Biochemist: The target is the protein component of ribonuclease P, the tRNA-processing enzyme, from an unclassified Nitrosomonadales bacterium.

Its sequence: MLREDGFDHVVHAENIADKYFKIFFVRNGRKNARLGIIAGKRTLPGAVQRNRVKRAIREAFRQHRIKAQQIDLVVMVRCADSTAAKSEELKTLFSRVEDRCANL

The starting nanobody: QVQLVESGGGLVQAGGSLRLSCAASESLSNLKEMGWFRQAPGPEREFVATINFRSGKLYYRNSVKGRFTISRDNAKNTVYLQMNNMKPEDTAVYYCAARRPSPDLEGLLFDYWGQGTQVTVSS

In silico complex, binder last:
């Protein structure tokens, strides 16, 4: 089983986006959130850049209360400038996801 | 590198039907998922319908569910989108897209794209 198989349902679900990131999300039946990250080579050709942005996303997720919510998330990096993206933009997006899931 | 060639686009009146085809340059068994996205004037490409070749699962955008049907012909390495009861809001450039299996989540990206075919629904 490929790791991507666990997130197929998420990328076909609702999403929100800003300039830097798109977040697909759906409620899950688990105790906690699950996070997947897509940082494609077309958007970020350098492996160091991809690893840096993935690390930043994981850290923002770890620090946000969304990690304890019953939500599956996939964060997709949309542009090369996202390597300069601040944790505040990610925190804002995660809060928007929570708000959308509370209203579902 | 898989190449994707769309055909079947055109002009249709509201309520009409159109069938799109997308031929892949290799066996569908080498691919994970294939299907259709569309781009209307303005925003980004939006998901329309896909078929996952490994699970057999079909995915449809809610607004097309019940009107559009995705199917495949393995012998011809081709995926079809049958579009029935078409509406003016279905007007867009339709792109065939495909993705390969991957051990990591980058495999969720549709990395291979066709040139696009225009579909116009007149009211």
């Amino acid at each position: 089983m490929l790791r991507e198989d666990g997130f197929d349902h998420v990328v076909h679900a609702e999403n929100i986006a800003d300039k830097y990131f798109k977040i697909f999300f759906v409620r899950n039946g688990r105790k906690n959130a699950r996070l997947g990250i897509i940082a494609g080579k077309r958007t970020l050709p350098g492996a160091v850049q991809r690893n840096r942005v993935k690390r930043a996303i994981r850290e923002a997720f770890r620090q946000h209360r969304i990690k304890a919510q019953q939500i599956d998330l996939v964060v997709m990096v949309r542009c090369a400038d996202s390597t300069a993206a601040k944790s505040e933009e990610l925190k804002t997006l995660f809060s928007r996801v929570e708000d959308r899931c509370a209203n579902l | 590198q898989v190449q994707l060639v769309e055909s079947g686009g055109g002009l249709v009146q509201a309520g009409g039907s159109l069938r799109l085809s997308c031929a892949a340059s290799e066996s569908l068994s080498n691919l994970k998922e294939m299907g259709w996205f569309r781009q209307a004037p303005g925003p980004e490409r939006e998901f329309v319908a896909t078929i996952n070749f490994r699970s057999g699962k079909l995915y449809y955008r809610n607004s097309v569910k019940g009107r559009f049907t995705i199917s495949r012909d393995n012998a011809k390495n081709t995926v079809y989108l049958q579009m029935n009861n078409m509406k003016p809001e279905d007007t867009a450039v339709y792109y065939c897209a495909a993705r390969r299996p991957s051990p990591d989540l980058e495999g969720l990206l549709f990395d291979y794209w066709g040139q696009g075919t225009q579909v116009t629904v007149s009211s």

Where is the site?

Structural biologist: It spans the target's helix from R3 to H12, a strand and loop from G36 to R42, and neighbours including K54, M76 and R78. All the structures and outcomes here are computed predictions, untested by experiment.

Biochemist: Should I prioritize G107K, in the binder's CDR3?

Structural biologist: G107 only grazes target E4. No, predicted binding falls sharply. The design has no reliable pose, perhaps because the loop needs glycine's small size or flexibility.

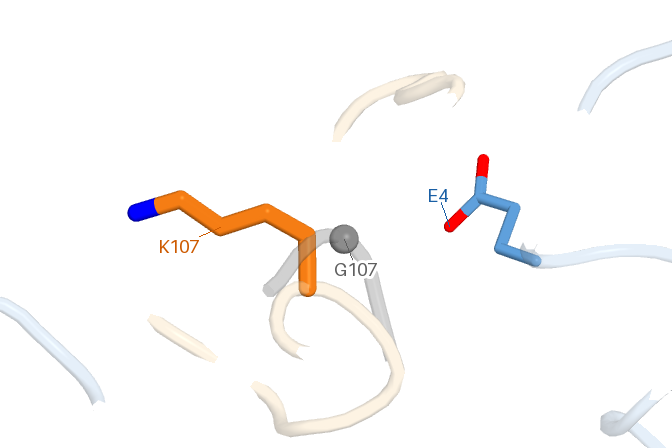
G107K overlaid on the earlier pose near target E4, with the old residue gray, the new one orange and the target blue. In every panel, a dashed line is a polar contact in that particular model; only those that persist from model to model count as bonds in the text.

Biochemist: With Y59F in CDR2, does the binder hold on differently?

Structural biologist: Y59 rests against target H12. Yes, it is predicted to lose some hold. Phenylalanine still meets H12, which suggests that the hydroxyl adds something beyond ring packing.

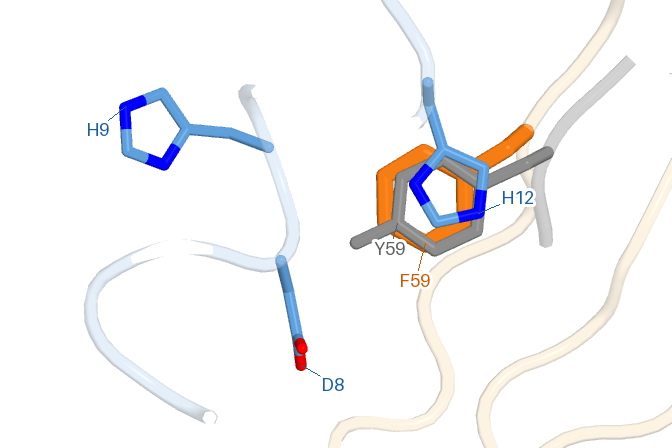
Y59F beside target D8, H9 and H12.

Biochemist: What's the verdict on Y59K, replacing that same ring against H12?

Structural biologist: Very unfavourable, with far weaker predicted binding. No dependable pose emerges; a flexible, charged chain probably cannot replace the flat ring.

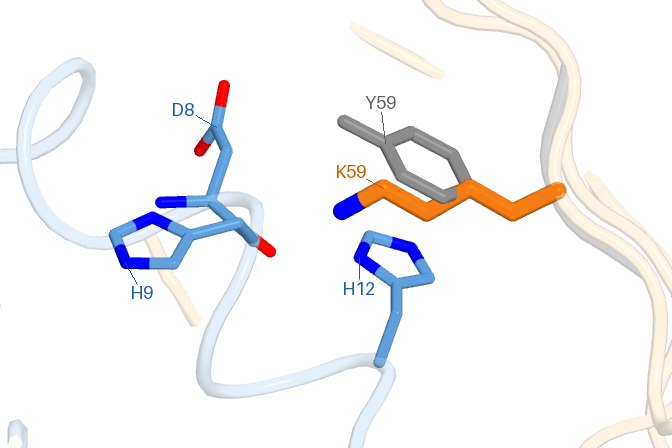
Y59K overlaid on the earlier pose beside target D8, H9 and H12.

Biochemist: Is D104R in CDR3 worth prioritizing?

Structural biologist: D104 hardly reaches target E4. There's no particular reason to; predicted binding is about unchanged, so we keep aspartate. Arginine also just brushes E4, which may explain why reversing the charge is tolerated.

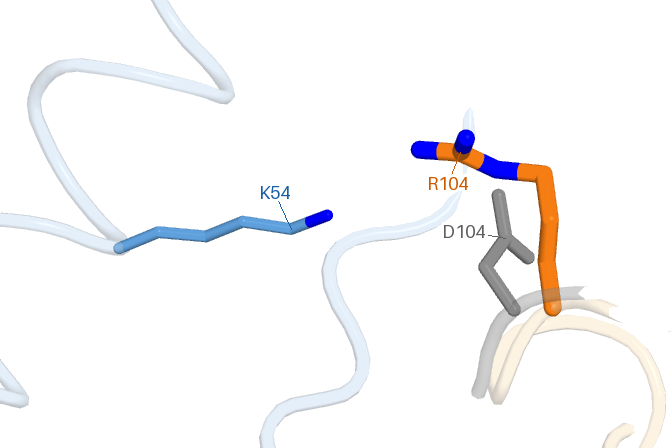
D104R near target K54.

Biochemist: Does K57V in CDR2 change the hold?

Structural biologist: K57 has no lasting contact with the target. Yes, the modelled hold improves, and this design becomes the current lead. Valine makes no lasting contact either, but binder Y59 now meets target H9, and binder E106 meets target G40. The benefit may be indirect, with valine steadying the local backbone.

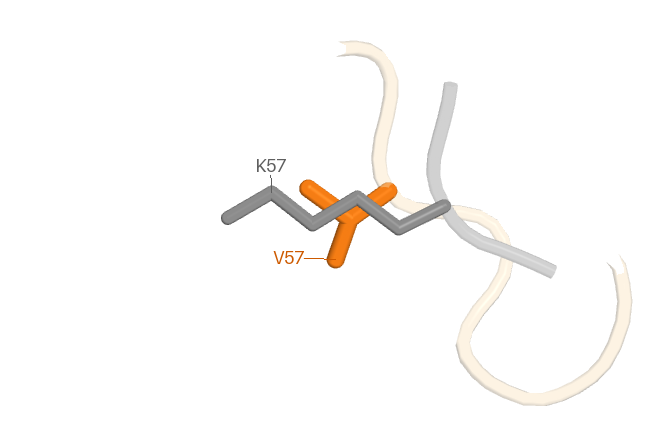
K57V, with no target residue close enough to draw.

Biochemist: What's the verdict on L108F in CDR3?

Structural biologist: L108 nestles among target E4, F7, V11 and I38. Unfavourable, with weaker predicted binding than the current lead. Phenylalanine keeps those partners and adds D8, but binder S102 loses its backbone hydrogen bond to target E4. The larger ring may shift the loop.

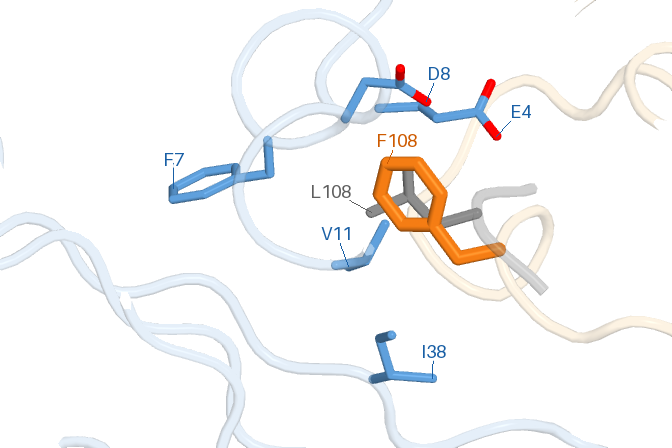
L108F among target E4, F7, D8, V11 and I38.

Biochemist: Should I prioritize L109Y, next door?

Structural biologist: L109 lies against target I38 and M76. No, expected binding falls. Tyrosine touches both, while binder Y59 loses target H9. This nonpolar patch may suit leucine's shape better.

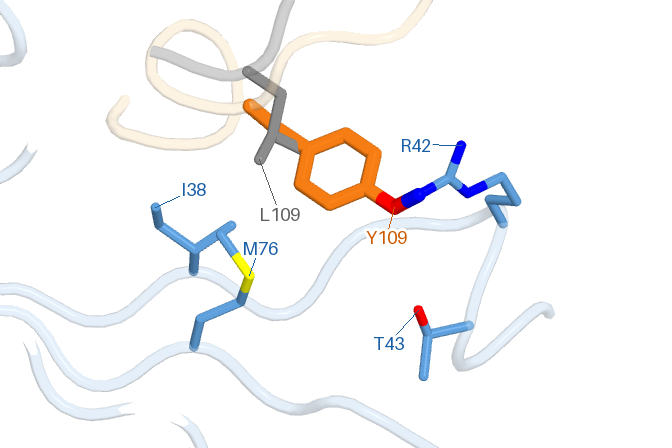
L109Y near target I38, R42, T43 and M76.

Biochemist: If we swap in K32R, in CDR1, is the hold any different?

Structural biologist: K32 forms salt bridges with target E4 and D5. Yes, it is predicted to hold better, making K32R/K57V the current lead. Arginine keeps both bridges and also lies against E4, plausibly helped by its broad, flat charged group. Elsewhere, binder E106 trades contact with target G40 for I38 and a hydrogen bond to the A39 backbone.

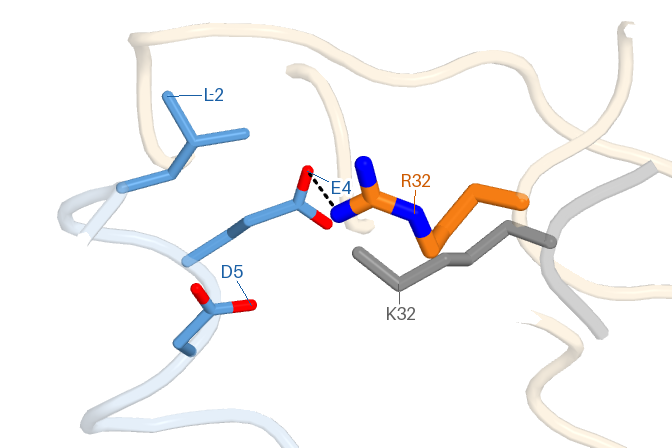
K32R beside target L2, E4 and D5.

Biochemist: And the verdict on Y59Q?

Structural biologist: In the current lead, Y59 hydrogen-bonds to target D8 and rests against D8, H9 and H12. Strongly unfavourable: computed binding is far weaker. Glutamine touches and hydrogen-bonds to H12 but gives up D8 and H9. Together, the swaps here suggest that both ring and hydroxyl matter.

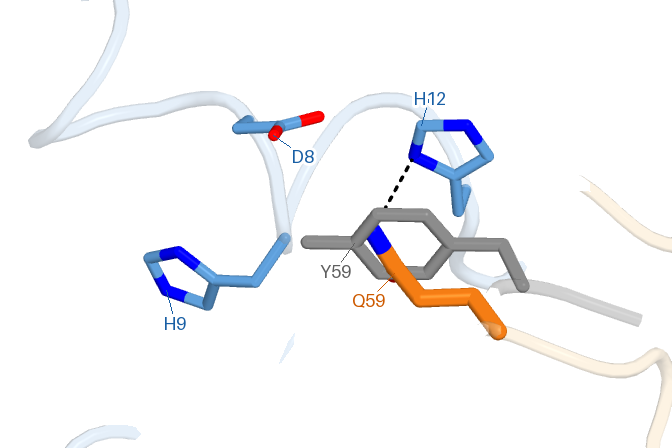
Y59Q beside target D8, H9 and H12.

Biochemist: Should I prioritize L108F on the current lead?

Structural biologist: L108 still sits among target E4, F7, V11 and I38. Yes, predicted binding rises, and K32R/K57V/L108F becomes the current lead. Again the ring adds target D8 and binder S102 loses its bond. Binder R54 shifts its packing from target D5 to L2, and binder R32 loses its D5 bridge. These contacts don't clearly explain the reversal, but the two backgrounds differ only by K32R, so this swap's value appears to depend on that one.

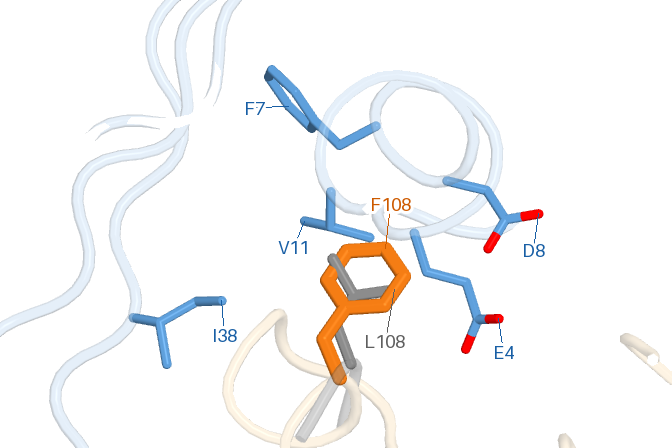
L108F surrounded by target E4, F7, D8, V11 and I38.

Biochemist: Does R54H, in the binder's CDR2, alter its grip?

Structural biologist: R54 leans on target L2 and forms a salt bridge with D5. Yes, the modelled grip loosens. Histidine scarcely reaches D5, probably being too short and mostly uncharged. Binder R32 regains its D5 bridge, apparently without making up the loss.

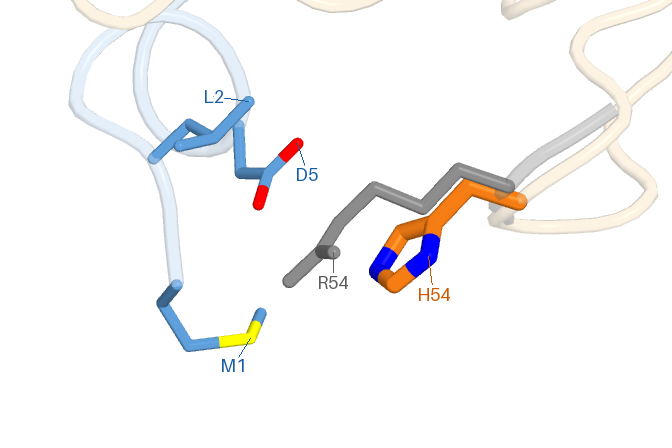
R54H near target M1, L2 and D5.

Biochemist: What's the verdict on E106M in CDR3?

Structural biologist: E106 touches target I38 and A39, hydrogen-bonds to the A39 backbone and pairs with the charge of target K54. Very unfavourable, with much weaker predicted binding. Methionine lies against A39 and G40 but makes neither polar interaction, which likely accounts for the drop.

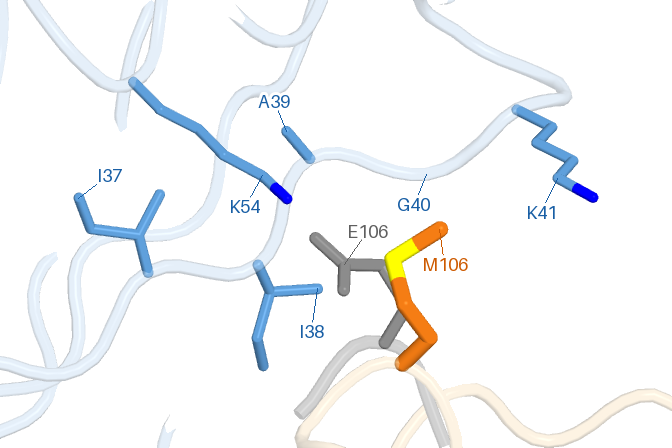
E106M beside target I38, A39, G40 and K54.

Biochemist: Would you prioritize L109M?

Structural biologist: L109 now rests on target I38 alone. No, computed binding falls. Methionine keeps that contact, so the cause is unclear. As with tyrosine, leucine's compact, branched shape may simply fit better.

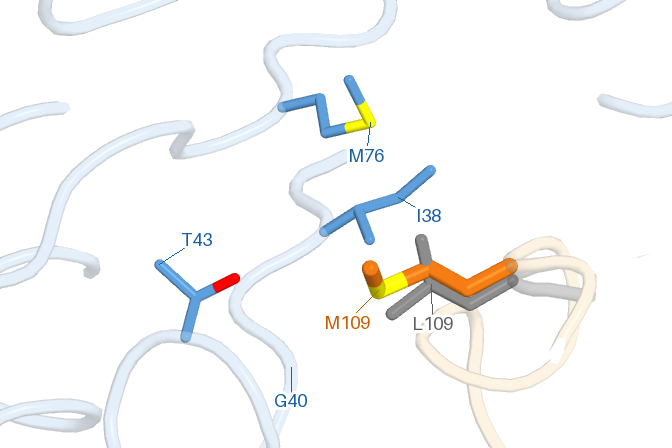
L109M near target I38, G40, T43 and M76.

Biochemist: Does the binder hold on differently with F110L in CDR3?

Structural biologist: F110 has no persistent partner on the target. Yes, the predicted hold is far weaker. The design cannot be placed with confidence. The ring may support CDR3 from within the nanobody, positioning the residues that do touch.

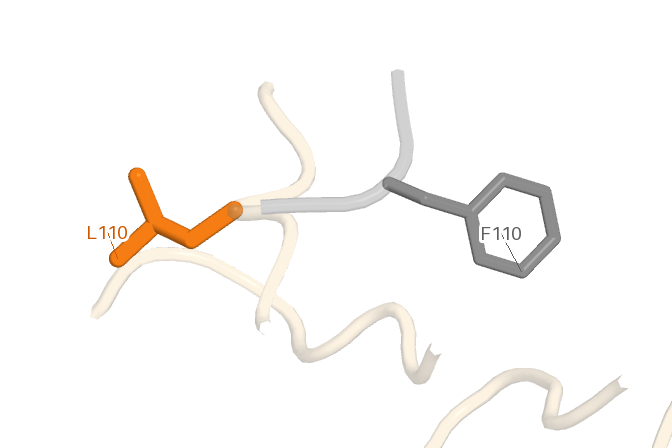
F110L overlaid on the earlier pose, with no target residue close enough to draw.

Biochemist: Your verdict on E33M in CDR1?

Structural biologist: E33 hydrogen-bonds to target H12 but sits near D8, another negative charge. Strongly unfavourable, with a large drop in predicted binding. There is no trustworthy pose to inspect, but losing the hydrogen bond may cost more than relieving the repulsion gains.

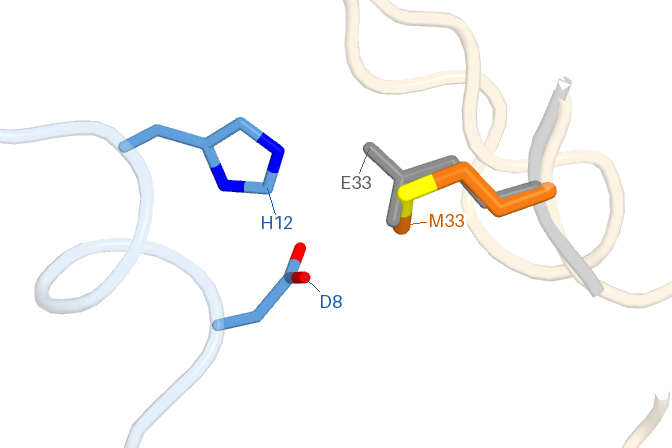
E33M overlaid on the earlier pose near target D8 and H12.

Biochemist: Should I prioritize T50S in CDR2?

Structural biologist: T50 also hydrogen-bonds to target H12. No particular reason; expected binding is about the same, and the current lead stays. Serine preserves the bond, suggesting that threonine's methyl group adds little.

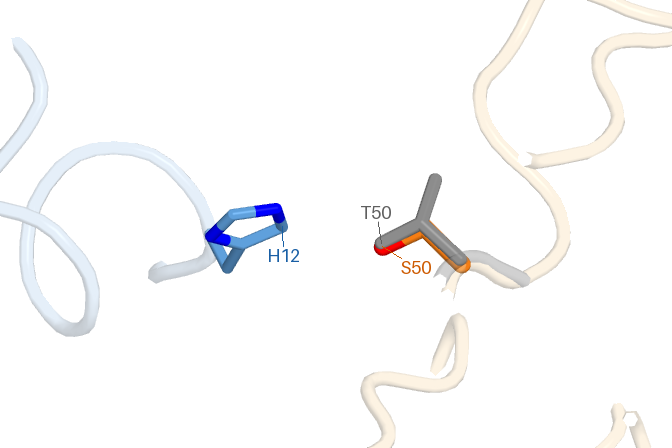
T50S beside target H12.

Biochemist: Which design comes out best overall?

Structural biologist: K32R/K57V/L108F, with a confidently modelled interface and far better predicted binding than the start.

Its sequence: QVQLVESGGGLVQAGGSLRLSCAASESLSNLREMGWFRQAPGPEREFVATINFRSGVLYYRNSVKGRFTISRDNAKNTVYLQMNNMKPEDTAVYYCAARRPSPDLEGFLFDYWGQGTQVTVSS

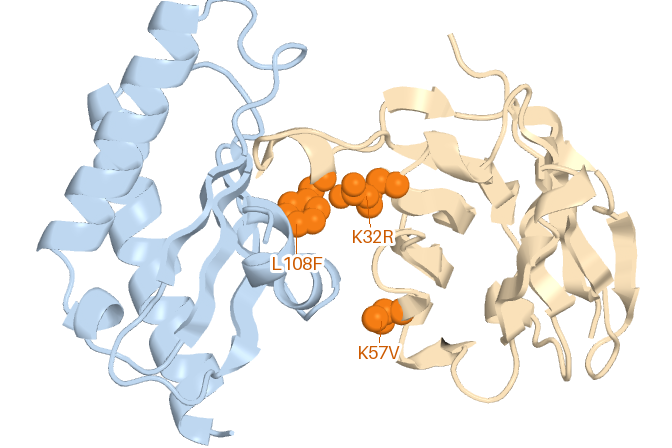
The whole final complex, with the target pale blue, the binder pale orange and the K32R/K57V/L108F side chains as orange spheres.

Biochemist: So what does this target want from a binder?

Structural biologist: The predictions favour positive side chains facing the target's acidic E4, D5 and D8, supplied by binder R32, R54 and R99. Around target H12, they favour hydrogen bonds from binder E33 and a small hydroxyl residue at 50, plus tyrosine at 59, which also reaches target D8 and H9.

The target's nonpolar F7, V11 and I38 take binder L105, F108 and L109, although phenylalanine beats leucine at 108 only alongside R32. Next to that patch, binder E106 offers a carboxylate to target K54 and the A39 backbone. Away from direct contact, the models prefer valine at binder position 57.

They argue against replacing binder Y59, trading E33 or E106 for methionine, shortening R54 to histidine, or putting tyrosine or methionine at 109. They also favour keeping G107 and F110: a residue that makes little contact is not necessarily free to change.